Engineer: The starting design is a nanobody against a bacterial 6-carboxy-5,6,7,8-tetrahydropterin synthase.

The target sequence is: MYILKLKTGFSAAHQLTNAYDEKCNASIHGHNWKVLVEIKTEKLINNMVIDFKKIKEIIDELDHKNLNEVLDFEPTAELIAKYIYDKLVDFLLKNKKIEIIVTVWEADNASITYFE

The nanobody sequence is: QVQLVESGGGSVQAGGSLRLSCAASGNTSSIHAMGWFRQAPGKEREGVAALVKSDGSTYYADSVKGRFTVSLDNAKNTVYLQMNSLKPEDTALYYCAARLKISLSPLDDLEKYDYWGQGTQVTVSA

Folding the sequences together gives this model.
């Protein structure tokens, strides 16, 4: 049994249109987003859990972007975590013996974890 | 601006195969993903298959998994839909579409596709 843990991140701006408070809102904010990817599997492919470059490719789509311009969904930490999760699942061909957990920090003090 | 032209439609008996092509021209470097959609008479347009250009990821409707394959020829900016084991229920007008933005649901958000072809007819007889 192997567990990959990869800590990475990207710098990106976003603007949330459905903020809880209309005054809290709608300004574009830049963040240094942190991402932890965890992948648990019994099987290796080419002697690896996953090539780290594949995870980097997913993150690079988001890096140095205005997320509202490149994403067609609201760029919340929750939906960004789900997006990264879904890309990893698709790449790994949805092997049922693979467990994937994605954690995203928009700020240092709080994170969102997505898994299924 | 992007133009999409479908070809390869036609009539075939159930169990047969067809290959659809969609040639993209214009500002094709702006395309994030290309997809195939279909509309049967009296039904709403539905997603069939999609392909993300940057990494080759593919997405399929459950009704076509294992029978249809989407692929890309980057040199020709042409996406293909190989349709095998065709059923009468696959009879529809098939559209190629292209989108510029990243999506959570490439097949489900038709309104997020920015460019559409005129369609090519596929008819599958029993």
């Amino acid at each position: 049994m192997y567990i990959l843990k990869l800590k990475t991140g990207f710098s990106a701006a976003h603007q949330l249109t459905n903020a809880y408070d209309e005054k809290c809102n709608a300004s574009i904010h830049g963040h240094n987003w942190k991402v932890l990817v965890e992948i648990k599997t019994e099987k290796l492919i080419n002697n690896m859990v996953i090539d780290f470059k594949k995870i980097k490719e997913i993150i690079d789509e988001l890096d140095h972007k205005n997320l509202n311009e490149v994403l067609d969904f609201e760029p919340t930490a929750e939906l960004i975590a789900k997006y990264i999760y879904d890309k990893l699942v698709d790449f790994l061909l949805k092997n049922k013996k693979i467990e994937i957990i994605v954690t995203v920090w928009e700020a240092d003090n709080a994170s969102i974890t997505y898994f299924e | 601006q992007v133009q999409l032209v479908e070809s390869g439609g036609g009539s075939v008996q159930a169990g047969g195969s067809l290959r659809l092509s969609c040639a993209a021209s214009g500002n094709t470097s702006s395309i994030h993903a290309m997809g195939w959609f279909r509309q049967a008479p009296g039904k709403e347009r539905e997603g069939v298959a999609a392909l993300v250009k940057s990494d080759g990821s593919t997405y399929y409707a459950d009704s076509v998994k294992g029978r249809f394959t989407v692929s890309l020829d980057n040199a020709k900016n042409t996406v293909y839909l190989q349709m095998n084991s065709l059923k009468p229920e696959d009879t529809a007008l098939y559209y190629c579409a292209a989108r510029l933005k990243i999506s959570l649901s490439p097949l489900d958000d038709l309104e997020k596709y920015d460019y559409w072809g005129q369609g090519t007819q596929v008819t599958v007889s029993a």

Numbering each chain sequentially, how does it sit?

Analyst: All structures and binding outcomes here are computed predictions, not assay results. In the binder's CDR3 loop, Lys101 and Ile102 follow the target's Val70 to Asp72, while Leu104 rests on its Phe73 and Tyr83. Binder Arg99, Ser103 and Lys112 also engage Asp72. In CDR2, Asp55, Ser57 and Tyr59 make polar contacts, including with target helix residues Lys87 and Asp90.

Engineer: With that as the working design, would you expect Ser57Tyr to loosen its hold?

Analyst: Yes, the predicted hold loosens. The binder's serine hydrogen-bonds to target Lys87, and the tyrosine variant cannot be placed reliably. A large, rigid ring may fit poorly here. Serine stays.

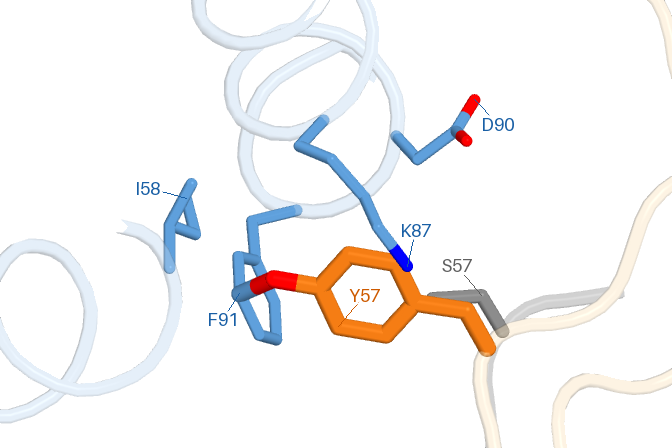
Ser57Tyr, with the old side chain gray, the new one orange, and target Ile58, Lys87, Asp90 and Phe91 blue. Throughout, dashed lines are the polar contacts of just the one model drawn; some don't hold up in repeat predictions, and the text doesn't count them.

Engineer: Is combining Lys101Met, Ile102Tyr, Ser103Lys and Lys112Tyr an upgrade?

Analyst: No, a large predicted downgrade. All four original CDR3 residues contact target Asp72, and Ile102 also nestles against the target's Glu61, Leu71 and Tyr83. The variant has no dependable pose. The set probably disrupts the loop's fit, though no single mutation can be blamed, and none is kept.

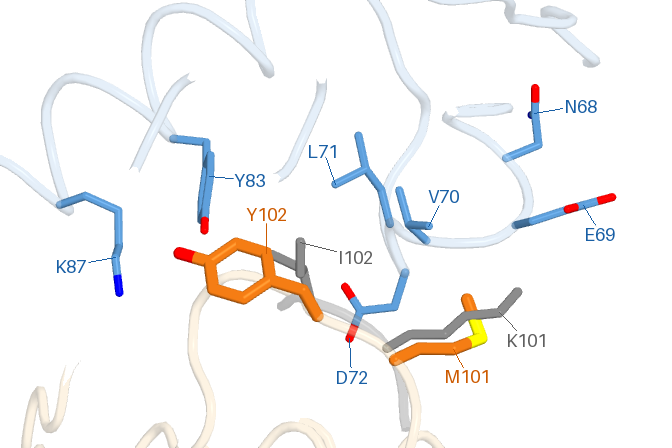
Ile102Tyr and Lys101Met, laid onto the earlier pose, near target Asn68 to Asp72 and Tyr83.

Engineer: After Lys101His alone, how well does it bind?

Analyst: It is predicted to bind far less well, so lysine stays. Binder Lys101 lies along target Glu69 to Asp72 and hydrogen-bonds to the backbone of Asn68. With histidine, the placement is uncertain. A short ring plausibly cannot replace a long, flexible chain whose positive charge suits this acidic stretch.

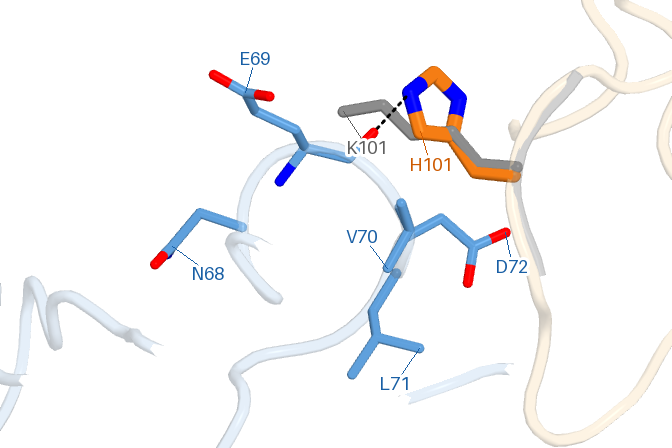
Lys101His beside target Asn68 to Asp72.

Engineer: Does the variant with Tyr59Arg and Ser103Ala enhance binding?

Analyst: No, predicted binding is essentially unaltered. Binder position 59 still leans on target Asp90, trading a hydrogen bond for a salt bridge. At binder position 103, alanine loses the hydrogen bond to target Asp72 and only grazes the surface. The mutations could each be neutral or could cancel out. Neither is carried forward.

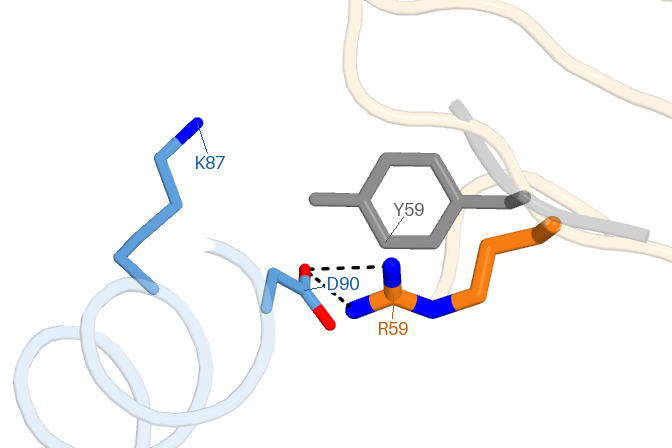
Tyr59Arg beside target Lys87 and Asp90.

Engineer: Would you expect Ser57Gln, Lys101Tyr, Leu104His and Lys112Arg together to loosen the hold?

Analyst: Yes, the modelled hold loosens greatly, and the working design stands. The original residues reach target Lys87, the stretch around Asp72, and the rings of Phe73 and Tyr83. No trustworthy pose shows what replaces those contacts. Losing binder Lys101 again is one suspect, and putting polar histidine in place of leucine is another.

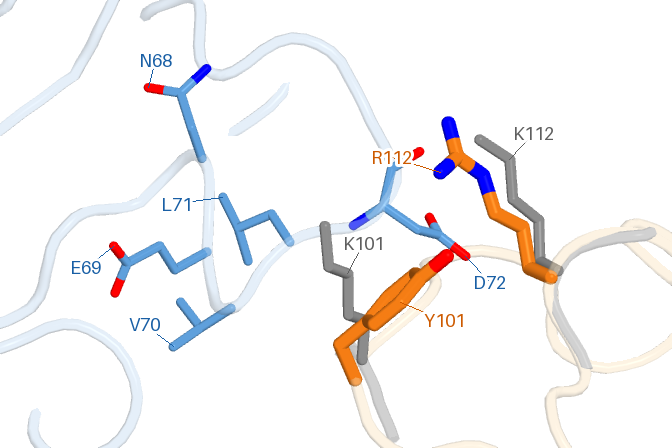
Lys101Tyr and Lys112Arg, overlaid on the earlier pose, with target Asn68 to Asp72.

Engineer: Is Asp55Leu with Leu104Phe an upgrade?

Analyst: Yes, a large predicted upgrade, and both enter the working design. Binder Asp55 forms salt bridges with target Lys54 and Lys87, but sits near the like-charged Glu61. Leucine instead fits against the target's Glu57, Ile58, Glu61 and Lys87. Charged residues have carbon stems too, so leucine may gain nonpolar contact while removing repulsion.

Binder Phe104 keeps target Phe73 and Tyr83, reaches Leu79 and Lys82, and makes a backbone hydrogen bond to Lys87. Elsewhere, binder Ser54 and Ile102 gain packing, while Ser57 and Lys101 lose hydrogen bonds. This trial cannot divide the credit between the mutations.

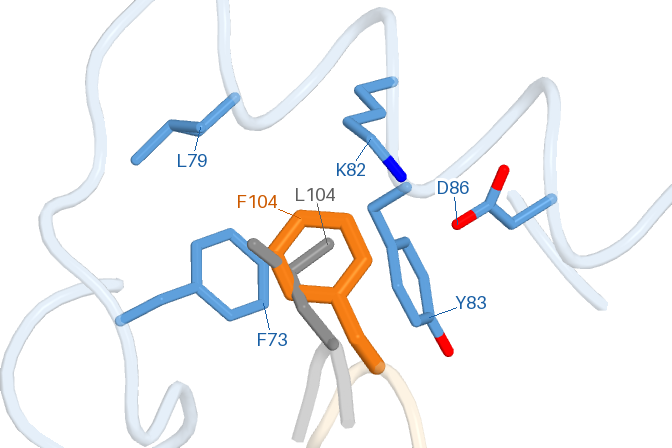
Leu104Phe among target Phe73, Leu79, Lys82 and Tyr83.

Engineer: After Ser103Asn and Phe104Val, how well does it bind?

Analyst: Much less well, by prediction, so both are dropped. Binder Ser103 only brushes the target in the working design, whereas Phe104 covers the patch around target Phe73 and Tyr83. Valine may be too short for that patch, but the pose is unresolved and asparagine could contribute.

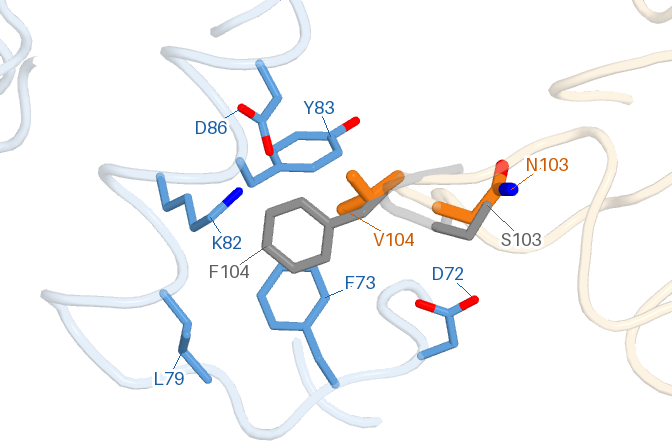
Phe104Val and Ser103Asn near target Asp72, Phe73 and Tyr83.

Engineer: Does combining Val52Leu, Ser57Leu, Phe104Leu and Asp114Ser enhance binding?

Analyst: Yes, it enhances predicted binding, and all four join the working design. Binder position 57 goes from no lasting contact to lying against target Asp90 and Phe91. Binder Leu55 now reaches Phe91 too, although its neighbor Ser54 lets go of target Glu61.

Binder Leu104 retains target Phe73 and Tyr83 but gives up phenylalanine's extra contacts. Binder position 52 goes from grazing target Glu61 to grazing Lys87, and 114 has no steady contact either way. The leucines around Phe91 are a plausible source of the gain, though this trial does not isolate them.

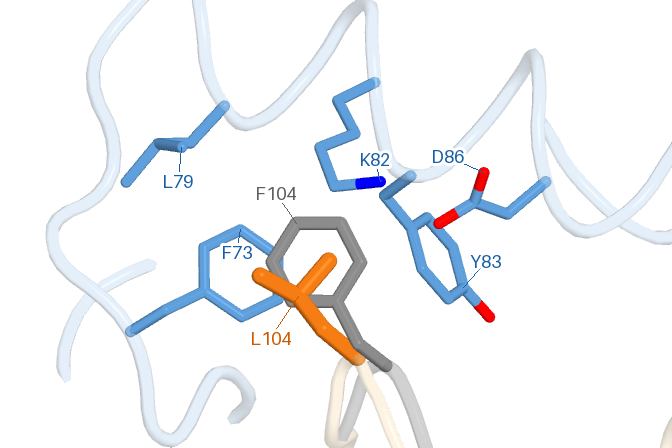
Phe104Leu among target Phe73, Leu79, Lys82 and Tyr83.

Engineer: Would you expect Leu57Ser alone to loosen the hold?

Analyst: Yes, the computed hold loosens sharply, so leucine stays. Serine removes the nonpolar bulk resting on target Asp90 and Phe91, and no reliable pose remains. Earlier designs do dock with serine here, so the dependence on leucine seems to reflect the accompanying mutations.

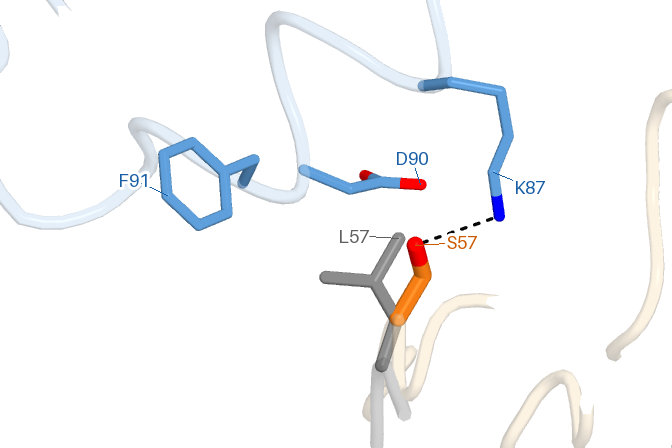
Leu57Ser beside target Lys87, Asp90 and Phe91.

Engineer: Is the set Leu52Ala, Leu55Gly, Ser103Ala and Lys112Arg an upgrade?

Analyst: No, a steep predicted downgrade, and it is discarded. It shrinks two CDR2 leucines and alters two CDR3 partners of target Asp72, leaving the docking uncertain. I suspect glycine most, since it has no side chain to lay against target Ile58 and Phe91, but the effects are mixed together.

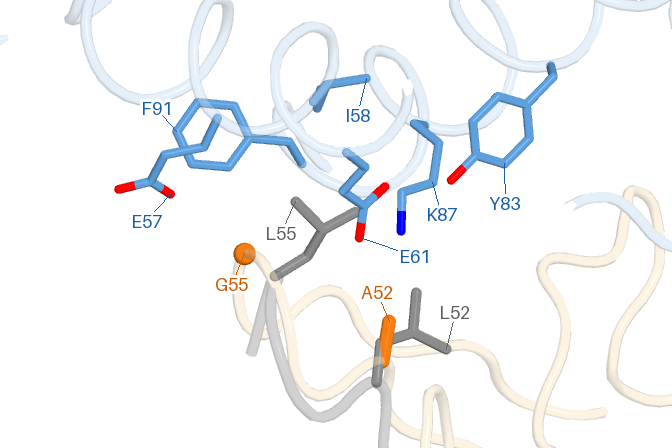
Leu55Gly and Leu52Ala near target Ile58, Glu61, Lys87 and Phe91.

Engineer: After Leu55Asp and Ser103Leu, how well does it bind?

Analyst: It is expected to bind far less well, so neither is kept. Aspartate returns negative charge to a position facing target Glu57 and Glu61, while leucine cannot make serine's side-chain hydrogen bond to target Asp72. Either could hurt, and there is no credible pose to help decide.

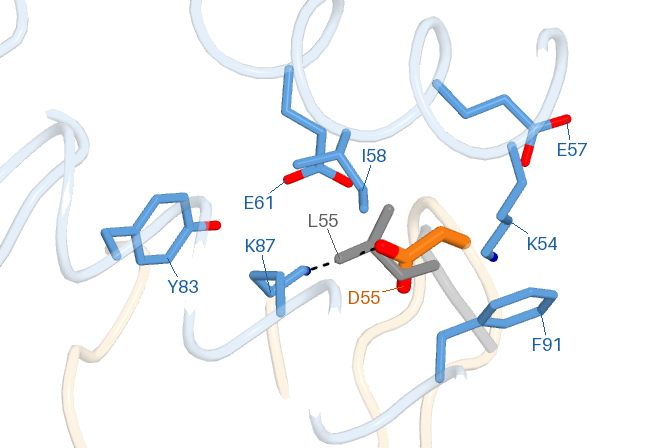
Leu55Asp among target Lys54, Glu57, Glu61 and Lys87.

Engineer: Does the Leu55Glu variant enhance binding?

Analyst: No, it greatly reduces predicted binding, and leucine remains. Its contacts cannot be assigned with confidence, but this trial does isolate binder position 55. A carboxylate probably suits neither the target's nonpolar Ile58 and Phe91 nor its acidic Glu57 and Glu61.

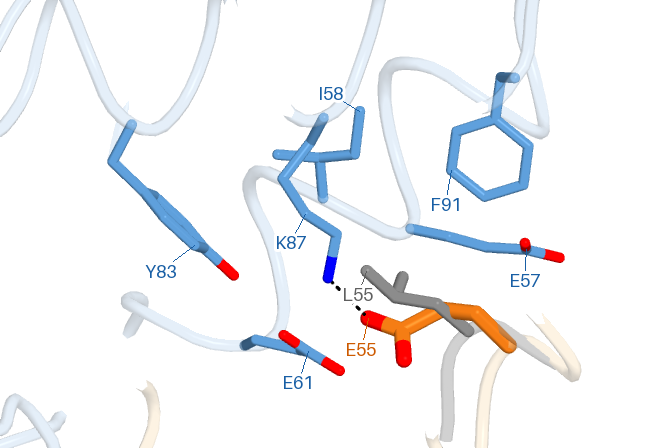
Leu55Glu among target Glu57, Ile58, Glu61 and Phe91.

Engineer: Would you expect Leu55Met with Lys112Arg to loosen the hold?

Analyst: Yes, the predicted hold is far looser, so the working design stands. Methionine keeps target Ile58, Lys87 and Phe91, adding contact with Lys54 and a backbone hydrogen bond to Glu57, but loses packing against Glu57 and Glu61. Arginine adds a salt bridge to target Asp72, while binder Ser103 loses its hydrogen bond there. Leucine's branched shape may matter, though these contacts hardly explain so large a drop.

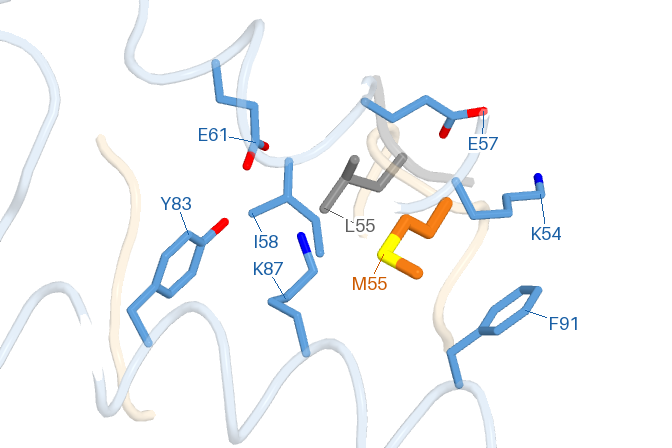
Leu55Met among target Lys54, Glu57, Ile58, Lys87 and Phe91.

Engineer: Is Leu110Pro an upgrade?

Analyst: Yes, a predicted upgrade, and it joins the working design. Neither residue at this CDR3 position touches the target consistently. However, the salt bridge with target Asp72 passes from binder Arg99 to Lys112. Proline restricts the backbone and may favor a useful loop shape, but that is an inference.

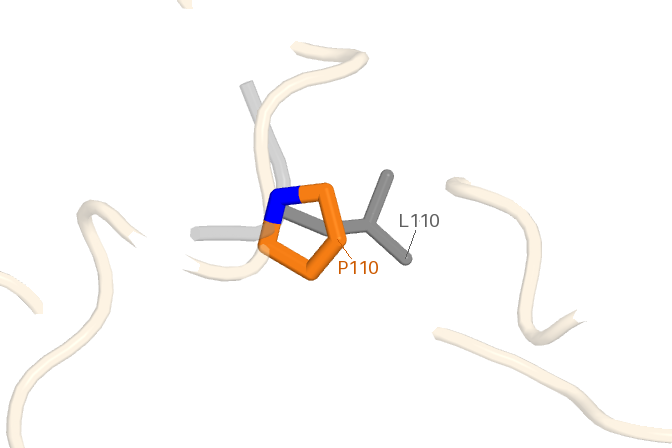
Leu110Pro, with no target residue close enough to be drawn.

Engineer: After Ser29Pro, Leu52Ser, Leu55Gly and Asp109Glu, how well does it bind?

Analyst: Far less well in the predictions, so none is kept. Binder Ser29 in CDR1 and Asp109 in CDR3 have no regular target contact. Leu52 now rests on target Lys87, and Leu55 spans the target patch around Ile58 and Phe91. The variant has no convincing placement, and stripping those leucines is the likeliest reason.

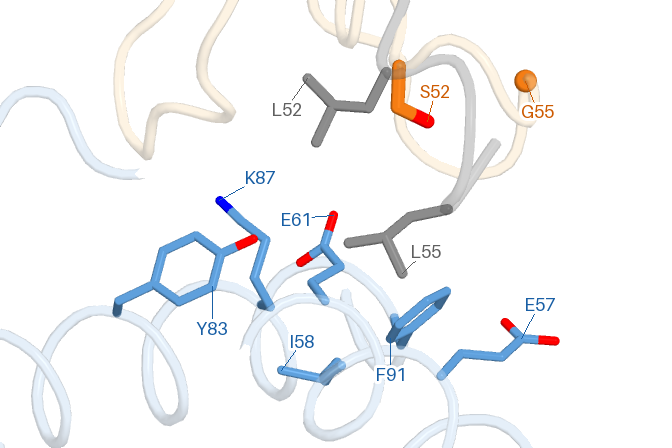
Leu55Gly and Leu52Ser, laid onto the earlier pose, near target Ile58, Lys87 and Phe91.

Engineer: Which design is best overall?

Analyst: The one carrying Val52Leu, Asp55Leu, Ser57Leu, Leu110Pro and Asp114Ser. It is predicted to bind far better than the start, with a confidently modelled interface.

Its sequence is: QVQLVESGGGSVQAGGSLRLSCAASGNTSSIHAMGWFRQAPGKEREGVAALLKSLGLTYYADSVKGRFTVSLDNAKNTVYLQMNSLKPEDTALYYCAARLKISLSPLDDPEKYSYWGQGTQVTVSA

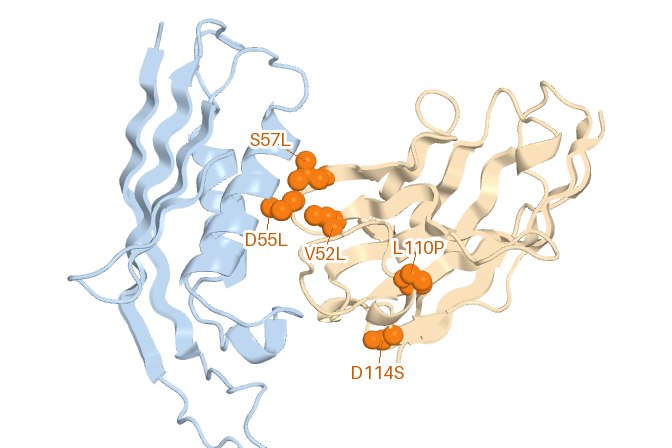
The whole final complex, with the target pale blue, the binder pale orange and side chains that differ from the start as orange spheres.

Engineer: So what does this target want from a binder?

Analyst: The predictions favor leucines at binder positions 55 and 57, covering the target's helical surface around Ile58 and Phe91. Beside them, binder Leu52 meets target Lys87, and Tyr59 hydrogen-bonds to the target's Lys87 and Asp90.

In CDR3, they favor a long, positive Lys101 and a nonpolar Ile102 whose backbone pairs with target Val70 and Asp72. Binder Ser103 and Lys112 supply polar partners for Asp72. Position 104 suits leucine or phenylalanine against target Phe73 and Tyr83, and proline is favored at 110, outside the contact surface.

They argue against glutamate at binder position 55, serine or tyrosine at 57, and histidine at 101. Glycine, aspartate or methionine at 55 and valine or histidine at 104 also look unfavorable, though that evidence comes only from combined mutations.